Scientist: The target is a sulfotransferase domain-containing protein from Nisaea, possibly just one domain of it: MPKIIWLASYPKSGNTWMRAFLANYLLNTAEPVPIGDLRAFSLSDVRPRFYDEVFEGDVRKMTAEQSVRLRPDAQRCLAEAREHDHFVKTHSRQGMLNGTPLIERSVSAGAIYIVRNPFDIVPSYASHLGVEPDQAIDVMADPDHATVEADVQIMTALGRWDAHVESWMDDQSTLPVCLVRYEDLRAVPEQAFGRVIQTLGLPFDTNRLARAIRHCSFEELSRQEEEGGFSERPPHMERFFRAGRSGEGAEELSSLQRQRLVSEFGAVMRKLGYLER
The starting minibinder is: MSENSMISYGEEGPTSFFRRYVKYKKMLKNGEKFTEEEKEDFKALYLDVKAEGEVDEELKELFDKYF

This is the structural model for those sequences.
């Protein structure tokens, strides 16, 4: 039976970059994969199509509560949507909500979990949400944070940033999870992306890896977006692919905002090596 | 000795859909001839991708013209 390989992250943590890397590594052609084709490479857990088969009636009438209860059945549809194990994007945390598992283990092969320093998430998530940084911090610290799709009430439960990270780190179910830091993808891309390829069990080749890294560089992705746009870009944003330097967010935050983030998330930030002792 | 590989049958499996879609898309844009089997296969892949969201307008026009 086909199973899902989750591409999991909190929002604005490099999920699309990982999708682009994997598409380029796996296709392995002389030219970069067009960003418009990434939706053919991987599916998403928020597509109404996967609720159409499981919801009785018009999916546009489904409530957010009903969508959560239907997640396991929708994920079985997601798993069966391809002939083989395949990649599915999610921003969901792991765990239970109202007695329902948010990630259905019986149809899951494993996950790649991408984590990013919350100092860098805050300005990016604020821009994505169309709010000020302080409001983004409020959202990231809310244990009940969830998003609902604009046209269909498909809910994604996120919770707090630190709890989101831990839900993917502390899985006692033995679901294989490859945790990777955005900062390592930036600083040591051959080592970090290479570890993802090896954990997935894919054939390793140094030249293939170097080419895929070039094909999914921010310069290349940004160039493609400038030429043809990107359908996943929120309408209020000018650009989806920004220069994603590590530490750039810390320069944009006030000292008080940084202190607040350490107060909220410091324990997990230290576990990940984001804070000095 | 547990095998913790997430992909148990090699790389072609997880990318079979994607490789075929990209191949057929290139064939269509280049005006290459499809076999009947390839036509049926591409129609299924194209409709699947279109269900995920909008496809490139040039591709949509070529597909509608050819199929």
């Amino acid at each position: 039976m086909p199973k899902i390989i989750w591409l999991a992250s909190y929002p604005k943590s490099g999920n699309t970059w990982m999708r682009a890397f994997l598409a380029n590594y796996l296709l392995n052609t002389a030219e970069p994969v067009p960003i418009g084709d990434l939706r053919a490479f991987s599916l998403s857990d928020v597509r109404p199509r996967f609720y159409d088969e499981v919801f009785e009636g018009d999916v546009r009438k489904m409530t957010a509560e009903q969508s959560v209860r239907l997640r396991p059945d929708a994920q079985r549809c997601l798993a069966e949507a391809r002939e083989h194990d395949h990649f599915v994007k999610t921003h969901s945390r792991q765990g239970m909500l109202n007695g329902t598992p948010l990630i259905e283990r019986s149809v899951s092969a494993g996950a790649i979990y991408i984590v990013r320093n919350p100092f860098d998430i805050v300005p990016s998530y604020a821009s994505h949400l169309g709010v000020e940084p302080d409001q983004a911090i409020d959202v990231m610290a809310d244990p009940d944070h969830a998003t609902v799709e604009a046209d269909v009430q498909i809910m994604t439960a996120l919770g707090r940033w630190d709890a989101h990270v831990e839900s993917w780190m502390d899985d006692q179910s033995t679901l294989p999870v490859c945790l990777v830091r955005y900062e390592d993808l930036r600083a040591v891309p051959e080592q970090a992306f290479g570890r993802v390829i090896q954990t997935l069990g894919l054939p390793f080749d140094t030249n293939r890896l170097a080419r895929a890294i070039r094909h999914c560089s921010f310069e290349e992705l940004s160039r493609q977006e400038e030429e043809g746009g990107f359908s996943e870009r929120p309408p209020h944003m000018e650009r989806f692919f920004r220069a994603g330097r590590s530490g750039e967010g810390a320069e944009e935050l006030s000292s008080l905002q940084r202190q607040r983030l350490v107060s909220e998330f410091g324990a997990v930030m230290r576990k990940l090596g984001y804070l000095e002792r | 000795m547990s095998e913790n590989s997430m992909i148990s049958y090699g790389e072609e499996g997880p990318t079979s859909f994607f490789r075929r879609y990209v191949k057929y898309k290139k064939m269509l844009k280049n005006g290459e001839k499809f076999t009947e089997e390839e036509k049926e296969d591409f129609k299924a892949l194209y409709l699947d991708v279109k269900a995920e969201g909008e496809v490139d307008e040039e591709l949509k026009e070529l597909f509608d013209k050819y199929f």
How does it sit?

Colleague: The binder's opening loop lays Met6 and Ile7 against the target's Leu200. Its first helix nestles Phe18 among the target's Ala23, Leu27, Val33 and Phe41. Its second presents Asp48 and Glu52 to the target's Arg47, Arg49 and Arg82. All structures and binding effects here are computed, not measured.

Scientist: Each trial changes the binder and is compared with the reference, the best design so far. The first makes Y9L and F17M. Tyr9 rests on the target's His84 and Asp85, Phe17 on its Arg82. How should the variant rank?

Colleague: Below the reference, by prediction. Leu9 moves toward the target's Ile5, Phe87 and Leu200, while Met17 stays on Arg82. The binder's Ser5 and Met6 lose contacts, which may be the cost.

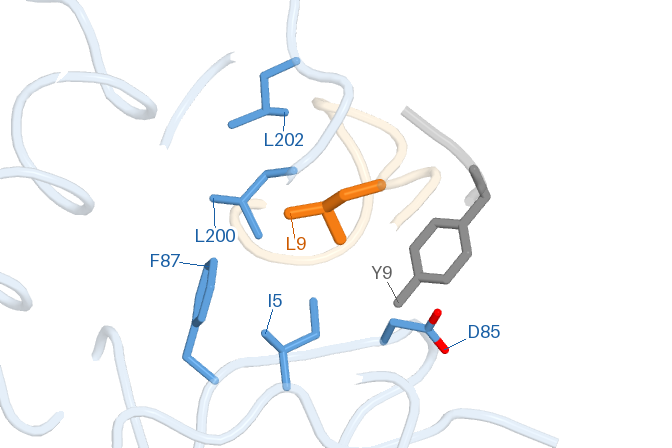
Y9L with target Ile5, Asp85, Phe87 and Leu200, the old binder overlaid on the new pose; close-ups show old side chains gray, new ones orange and target residues blue. Dashes in these pictures mark polar contacts in a single prediction; some don't hold up in repeat predictions, and the text doesn't count them.

Scientist: Arg19 touches the target's Leu27 and hydrogen-bonds to its Leu26 backbone; Asp48 pairs with its Arg49 and Arg82. Is predicted binding better after R19S and D48M, or not?

Colleague: Not. It's worse. Both replacements only graze the target. The lost hydrogen bond and salt bridges could each contribute.

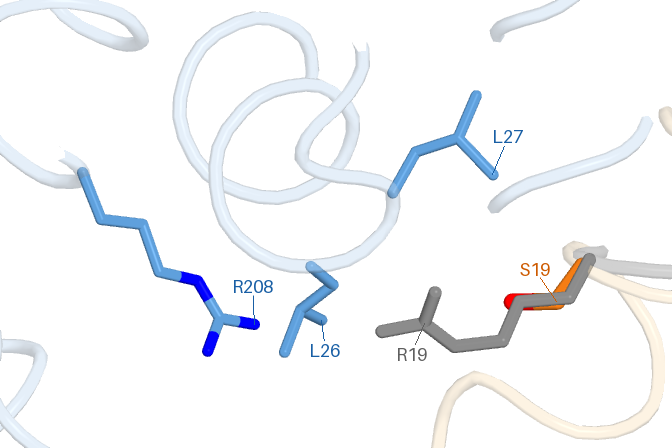
R19S with target Leu26, Leu27 and Arg208.

Scientist: Do D48P and E54D strengthen predicted binding? They replace that same Asp48, and Glu54, whose backbone bonds to the target's Arg39.

Colleague: No, it stays about the same. Pro48 forfeits the salt bridges, but Asp54 forms others with the target's Arg39 and Arg47, perhaps compensating.

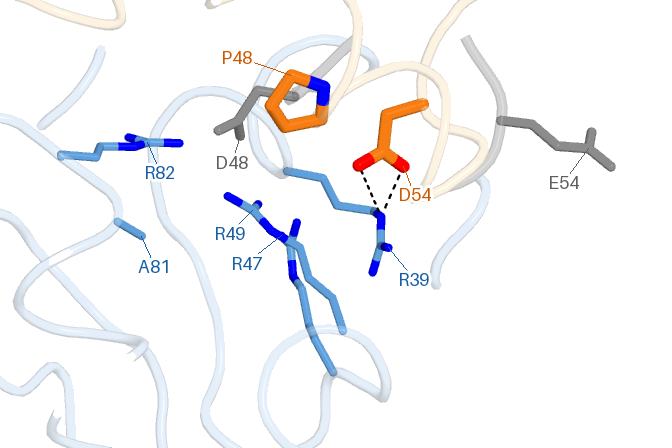
D48P and E54D with target Arg39, Arg47, Arg49 and Arg82.

Scientist: Gly13 brushes the target's His84 and Asp85, and Phe17 lies on its Arg82. Where should G13K with F17S rank?

Colleague: Below the reference, as modelled. Lys13 meets His84 and Ser17 still touches Arg82. Serine probably covers arginine less well than an aromatic ring, though neither change is isolated.

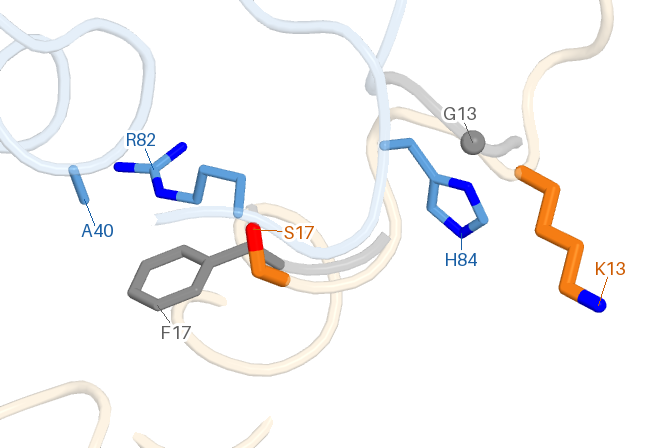
G13K and F17S with target Ala40, Arg82 and His84.

Scientist: Ile7 contacts the target's Ile5, Leu200 and Leu202; Pro14 skims its His84, Asp85 and Phe87. Is predicted binding better after I7V and P14V?

Colleague: Better, yes, and both carry forward. Val7 makes only light contact, while Val14 and the binder's Glu11 reach the target's Leu26. That added packing may help, but the credit belongs to the pair.

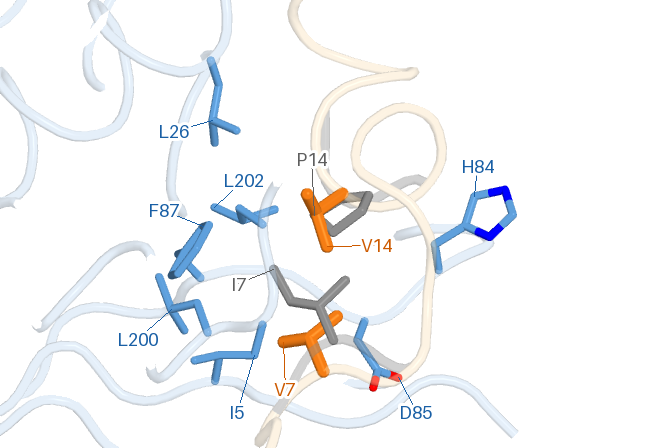
I7V and P14V with target Ile5, Leu26, Phe87 and Leu200.

Scientist: Lys25 pairs with the target's Asp37. Glu52 touches its Leu43 and pairs with its Arg47 and Arg49. Do K25P and E52D strengthen predicted binding?

Colleague: No, it gets far weaker, and the binder's placement is too uncertain to read contacts. Proline could disrupt the first helix, and aspartate may be too short.

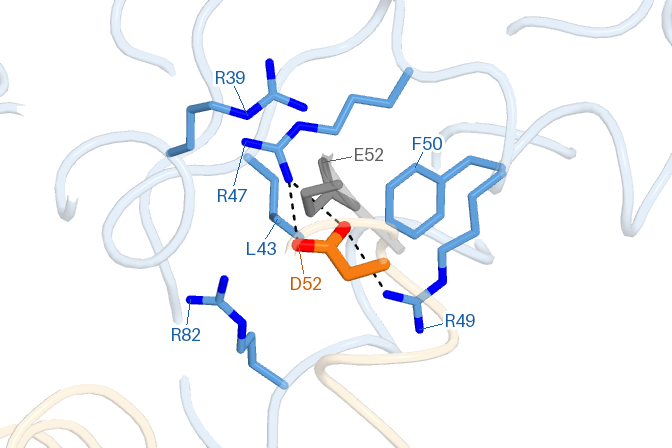
E52D with target Leu43, Arg47 and Arg49.

Scientist: How should N4S with E52R rank? Asn4 grazes the target's Thr199, and Glu52 holds those two salt bridges.

Colleague: Far below the reference, by prediction. Ser4 has no stable contact, and Arg52 touches the target's Arg47 without either bridge. A positive charge among arginines is the likelier problem.

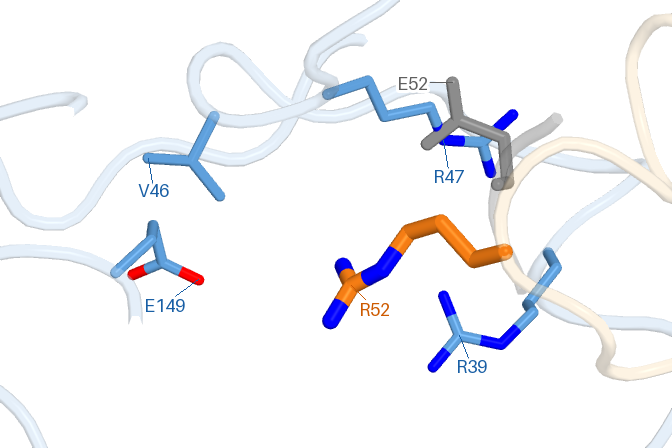
E52R with target Arg39 and Arg47, the old binder overlaid on the new pose.

Scientist: Glu11 touches the target's Leu26 and Pro203 and pairs with its Arg208. Is predicted binding better after E11F and E52W, which also replaces the arginine-bound Glu52?

Colleague: It's far worse. The binder shifts, with Phe11 on the target's Phe87 and nearby leucines, and Trp52 on its Phe50 and Ala81. Both glutamates' salt bridges vanish, as do Asp48's; hydrophobic contact apparently cannot replace them.

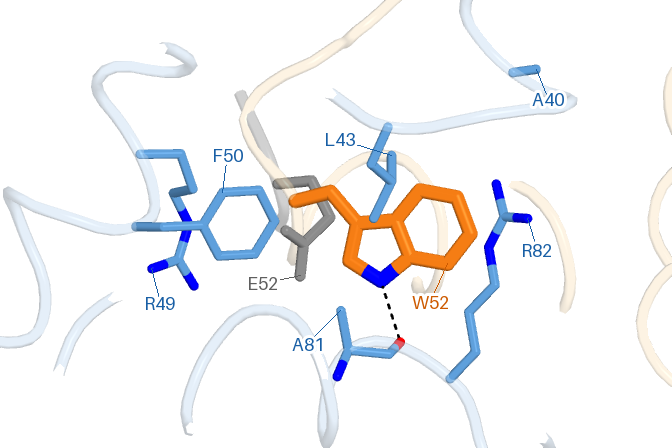
E52W with target Leu43, Phe50, Ala81 and Arg82, the old binder overlaid on the new pose.

Scientist: Does Y9D alone strengthen predicted binding? Tyr9 lies against the target's His84 and Asp85.

Colleague: Yes, it does, and Asp9 joins the reference. It hydrogen-bonds to His84, and the binder's Val7 gains a backbone bond to the target's Leu200. These seem to outweigh the like charge of Asp85 nearby.

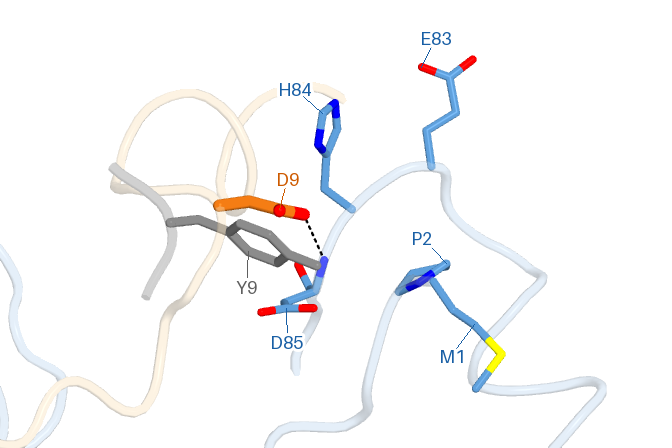
Y9D with target Glu83, His84 and Asp85.

Scientist: Asn4 now has no lasting contact, while Ser8 bonds to the target's Asp85 through backbone and side chain. Where should N4I with S8N rank?

Colleague: Level with the reference, as computed. Ile4 just reaches the target's Thr199. Asn8 keeps only the backbone bond, which may suffice.

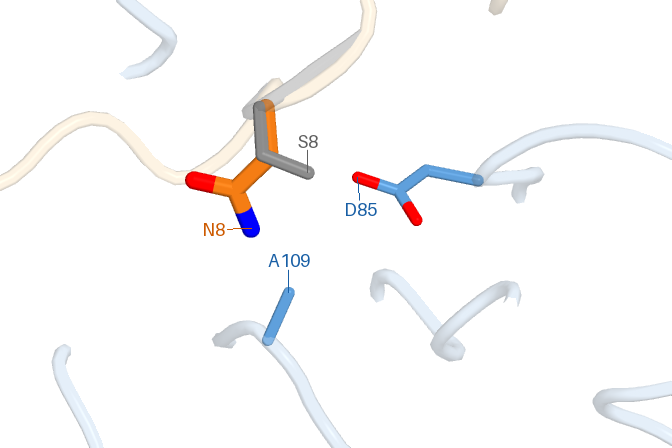
S8N with target Asp85 and Ala109.

Scientist: Ser2 makes no regular contact, and Ser5 bonds to the target's Leu200 backbone. Is predicted binding better after S2A and S5L?

Colleague: Not better; essentially unchanged. Ala2 stays free, and Leu5 trades the bond for glancing contacts around Leu200, suggesting that bond is dispensable.

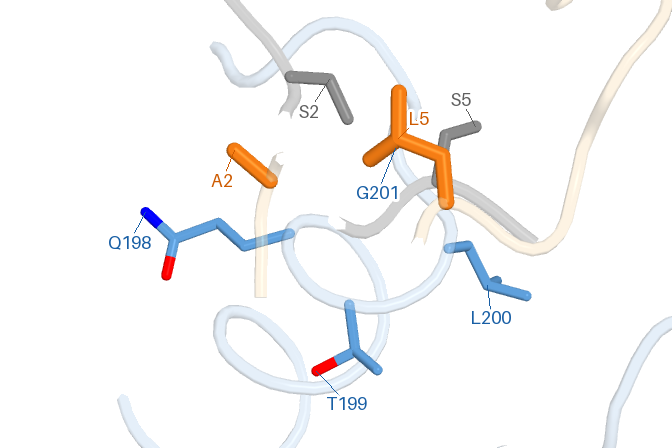
S2A and S5L with target Thr199, Leu200 and Gly201.

Scientist: Val14 sits on the target's Leu26 and Phe87. Glu52 here contacts its Arg39 and Leu43 and pairs with its Arg49. Do V14Q and E52K strengthen predicted binding?

Colleague: No, it gets far weaker. Gln14 bonds to the target's Asp85 backbone and Lys52 to its Ala81 backbone, while the binder's Asp48 loses both salt bridges. Lost packing and reversed charge could both matter.

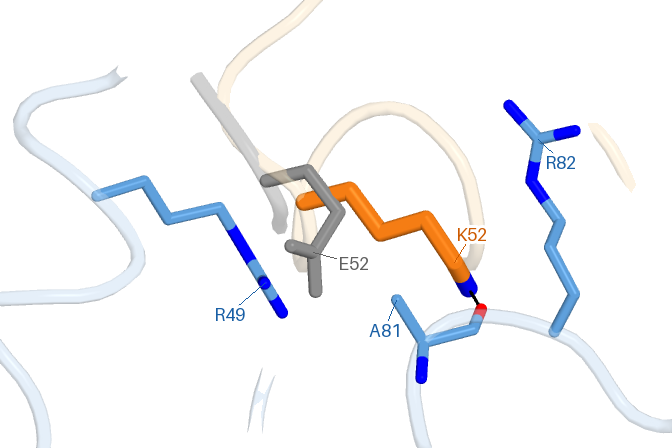
E52K with target Arg49, Ala81 and Arg82, the old binder overlaid on the new pose.

Scientist: Thr15 touches the target's Leu26, and Lys29 has no consistent partner. How should T15S with K29E rank?

Colleague: Above the reference, by prediction, so both are kept. Ser15 stays on Leu26 and Glu29 remains free, so the contacts don't explain the gain.

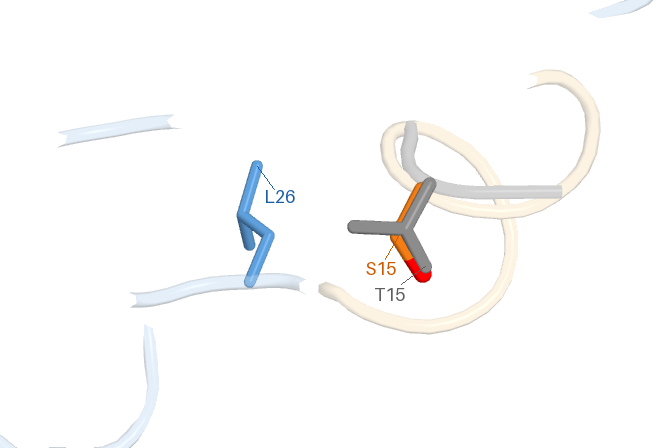
T15S with target Leu26.

Scientist: Is predicted binding better after E52K alone? Glu52 bridges the target's Arg47 and Arg49.

Colleague: It's far worse. Lys52 lies near the like charges of the target's Arg47 and Arg82, and the binder's Asp48 loses its Arg82 bridge. This isolates position 52 and suggests it needs negative charge.

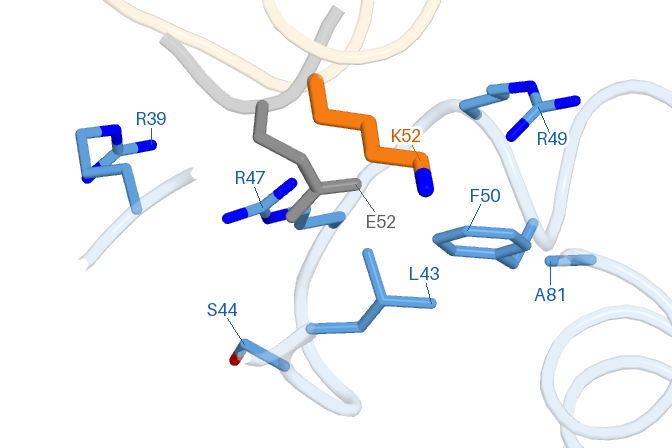
E52K with target Leu43, Arg47, Arg49 and Phe50.

Scientist: Does S8H strengthen predicted binding? Ser8 has those two hydrogen bonds to the target's Asp85.

Colleague: No, it stays about the same. His8 keeps both and adds packing on Asp85. As with asparagine, the backbone bond survives, perhaps explaining the tolerance.

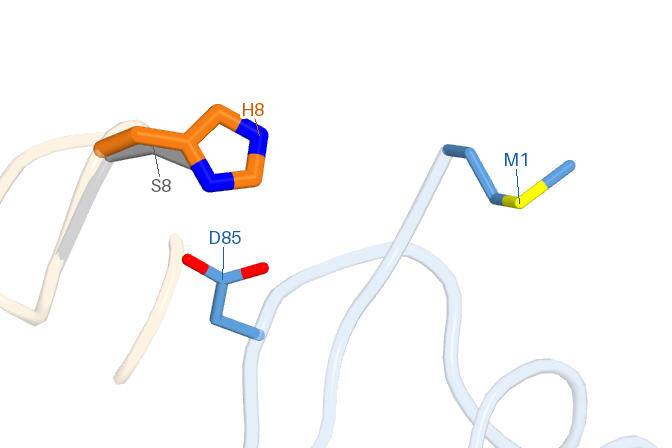
S8H with target Met1 and Asp85.

Scientist: Ala51 rests on the target's Arg49. Where should A51P rank?

Colleague: Below the reference, as modelled. Pro51 touches the target's Arg39 instead, and the binder's Glu52 loses its hold on Leu43 and Arg49. Proline probably distorts the helix positioning that glutamate.

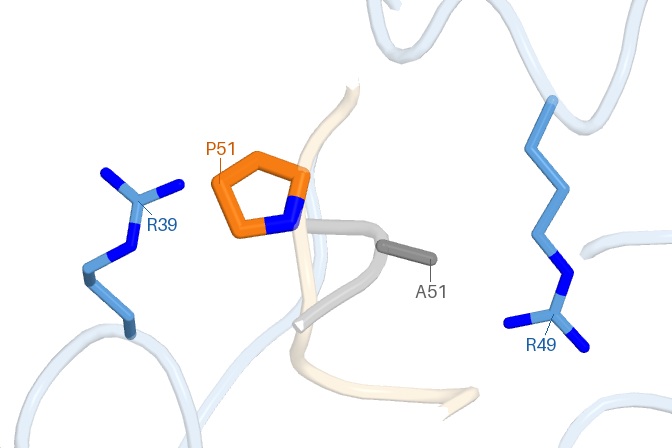
A51P with target Arg39 and Arg49.

Scientist: Glu11 pairs with the target's Arg208, and Phe17 covers its Arg82. Is predicted binding better after E11L and F17H?

Colleague: No, it's worse. Leu11 retains Glu11's packing on the target's Leu26 and Pro203 but cannot form the salt bridge, and His17 stays on Arg82. The missing bridge is a plausible cause, though either change could contribute.

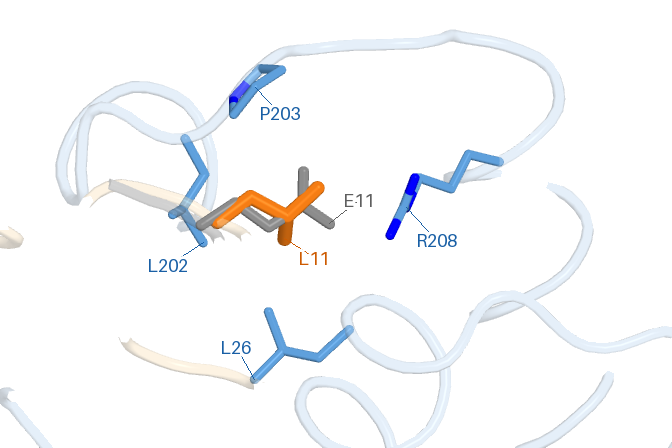
E11L with target Leu26, Pro203 and Arg208.

Scientist: Which design is best overall?

Colleague: The one carrying I7V, Y9D, P14V, T15S and K29E, predicted to bind far better than the start, with a confidently modelled interface: MSENSMVSDGEEGVSSFFRRYVKYKKMLENGEKFTEEEKEDFKALYLDVKAEGEVDEELKELFDKYF

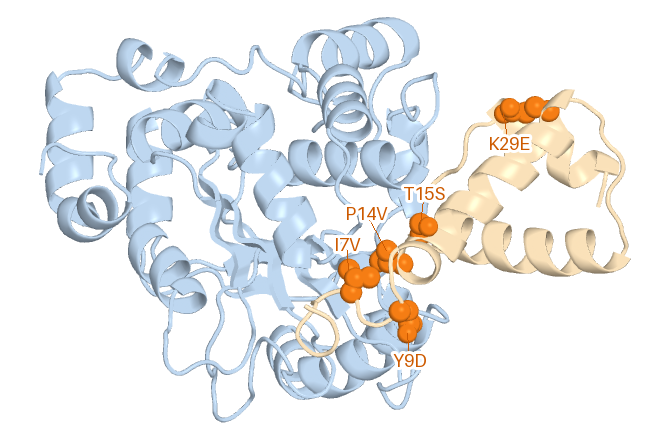
The final complex, target pale blue and binder pale orange, with side chains that differ from the start as orange spheres.

Scientist: What does this target want from a binder?

Colleague: The predictions favor acidic side chains facing its arginines, above all the binder's Glu52, supported by Asp48 and probably Glu11. They favor aspartate over tyrosine at binder position 9, beside the target's His84. Hydrophobic contact comes from the binder's Met6 and Val7 at the target's Leu200, Val14 at its Leu26 and Phe87, and Phe18 in the patch around its Leu27, although Met6 and Phe18 are never varied. Phe17 and Arg19 look worth keeping, on evidence from paired changes only, while binder positions 2, 5 and 8 appear tolerant. The predictions argue against proline at 51 and, most strongly, a positive charge at 52.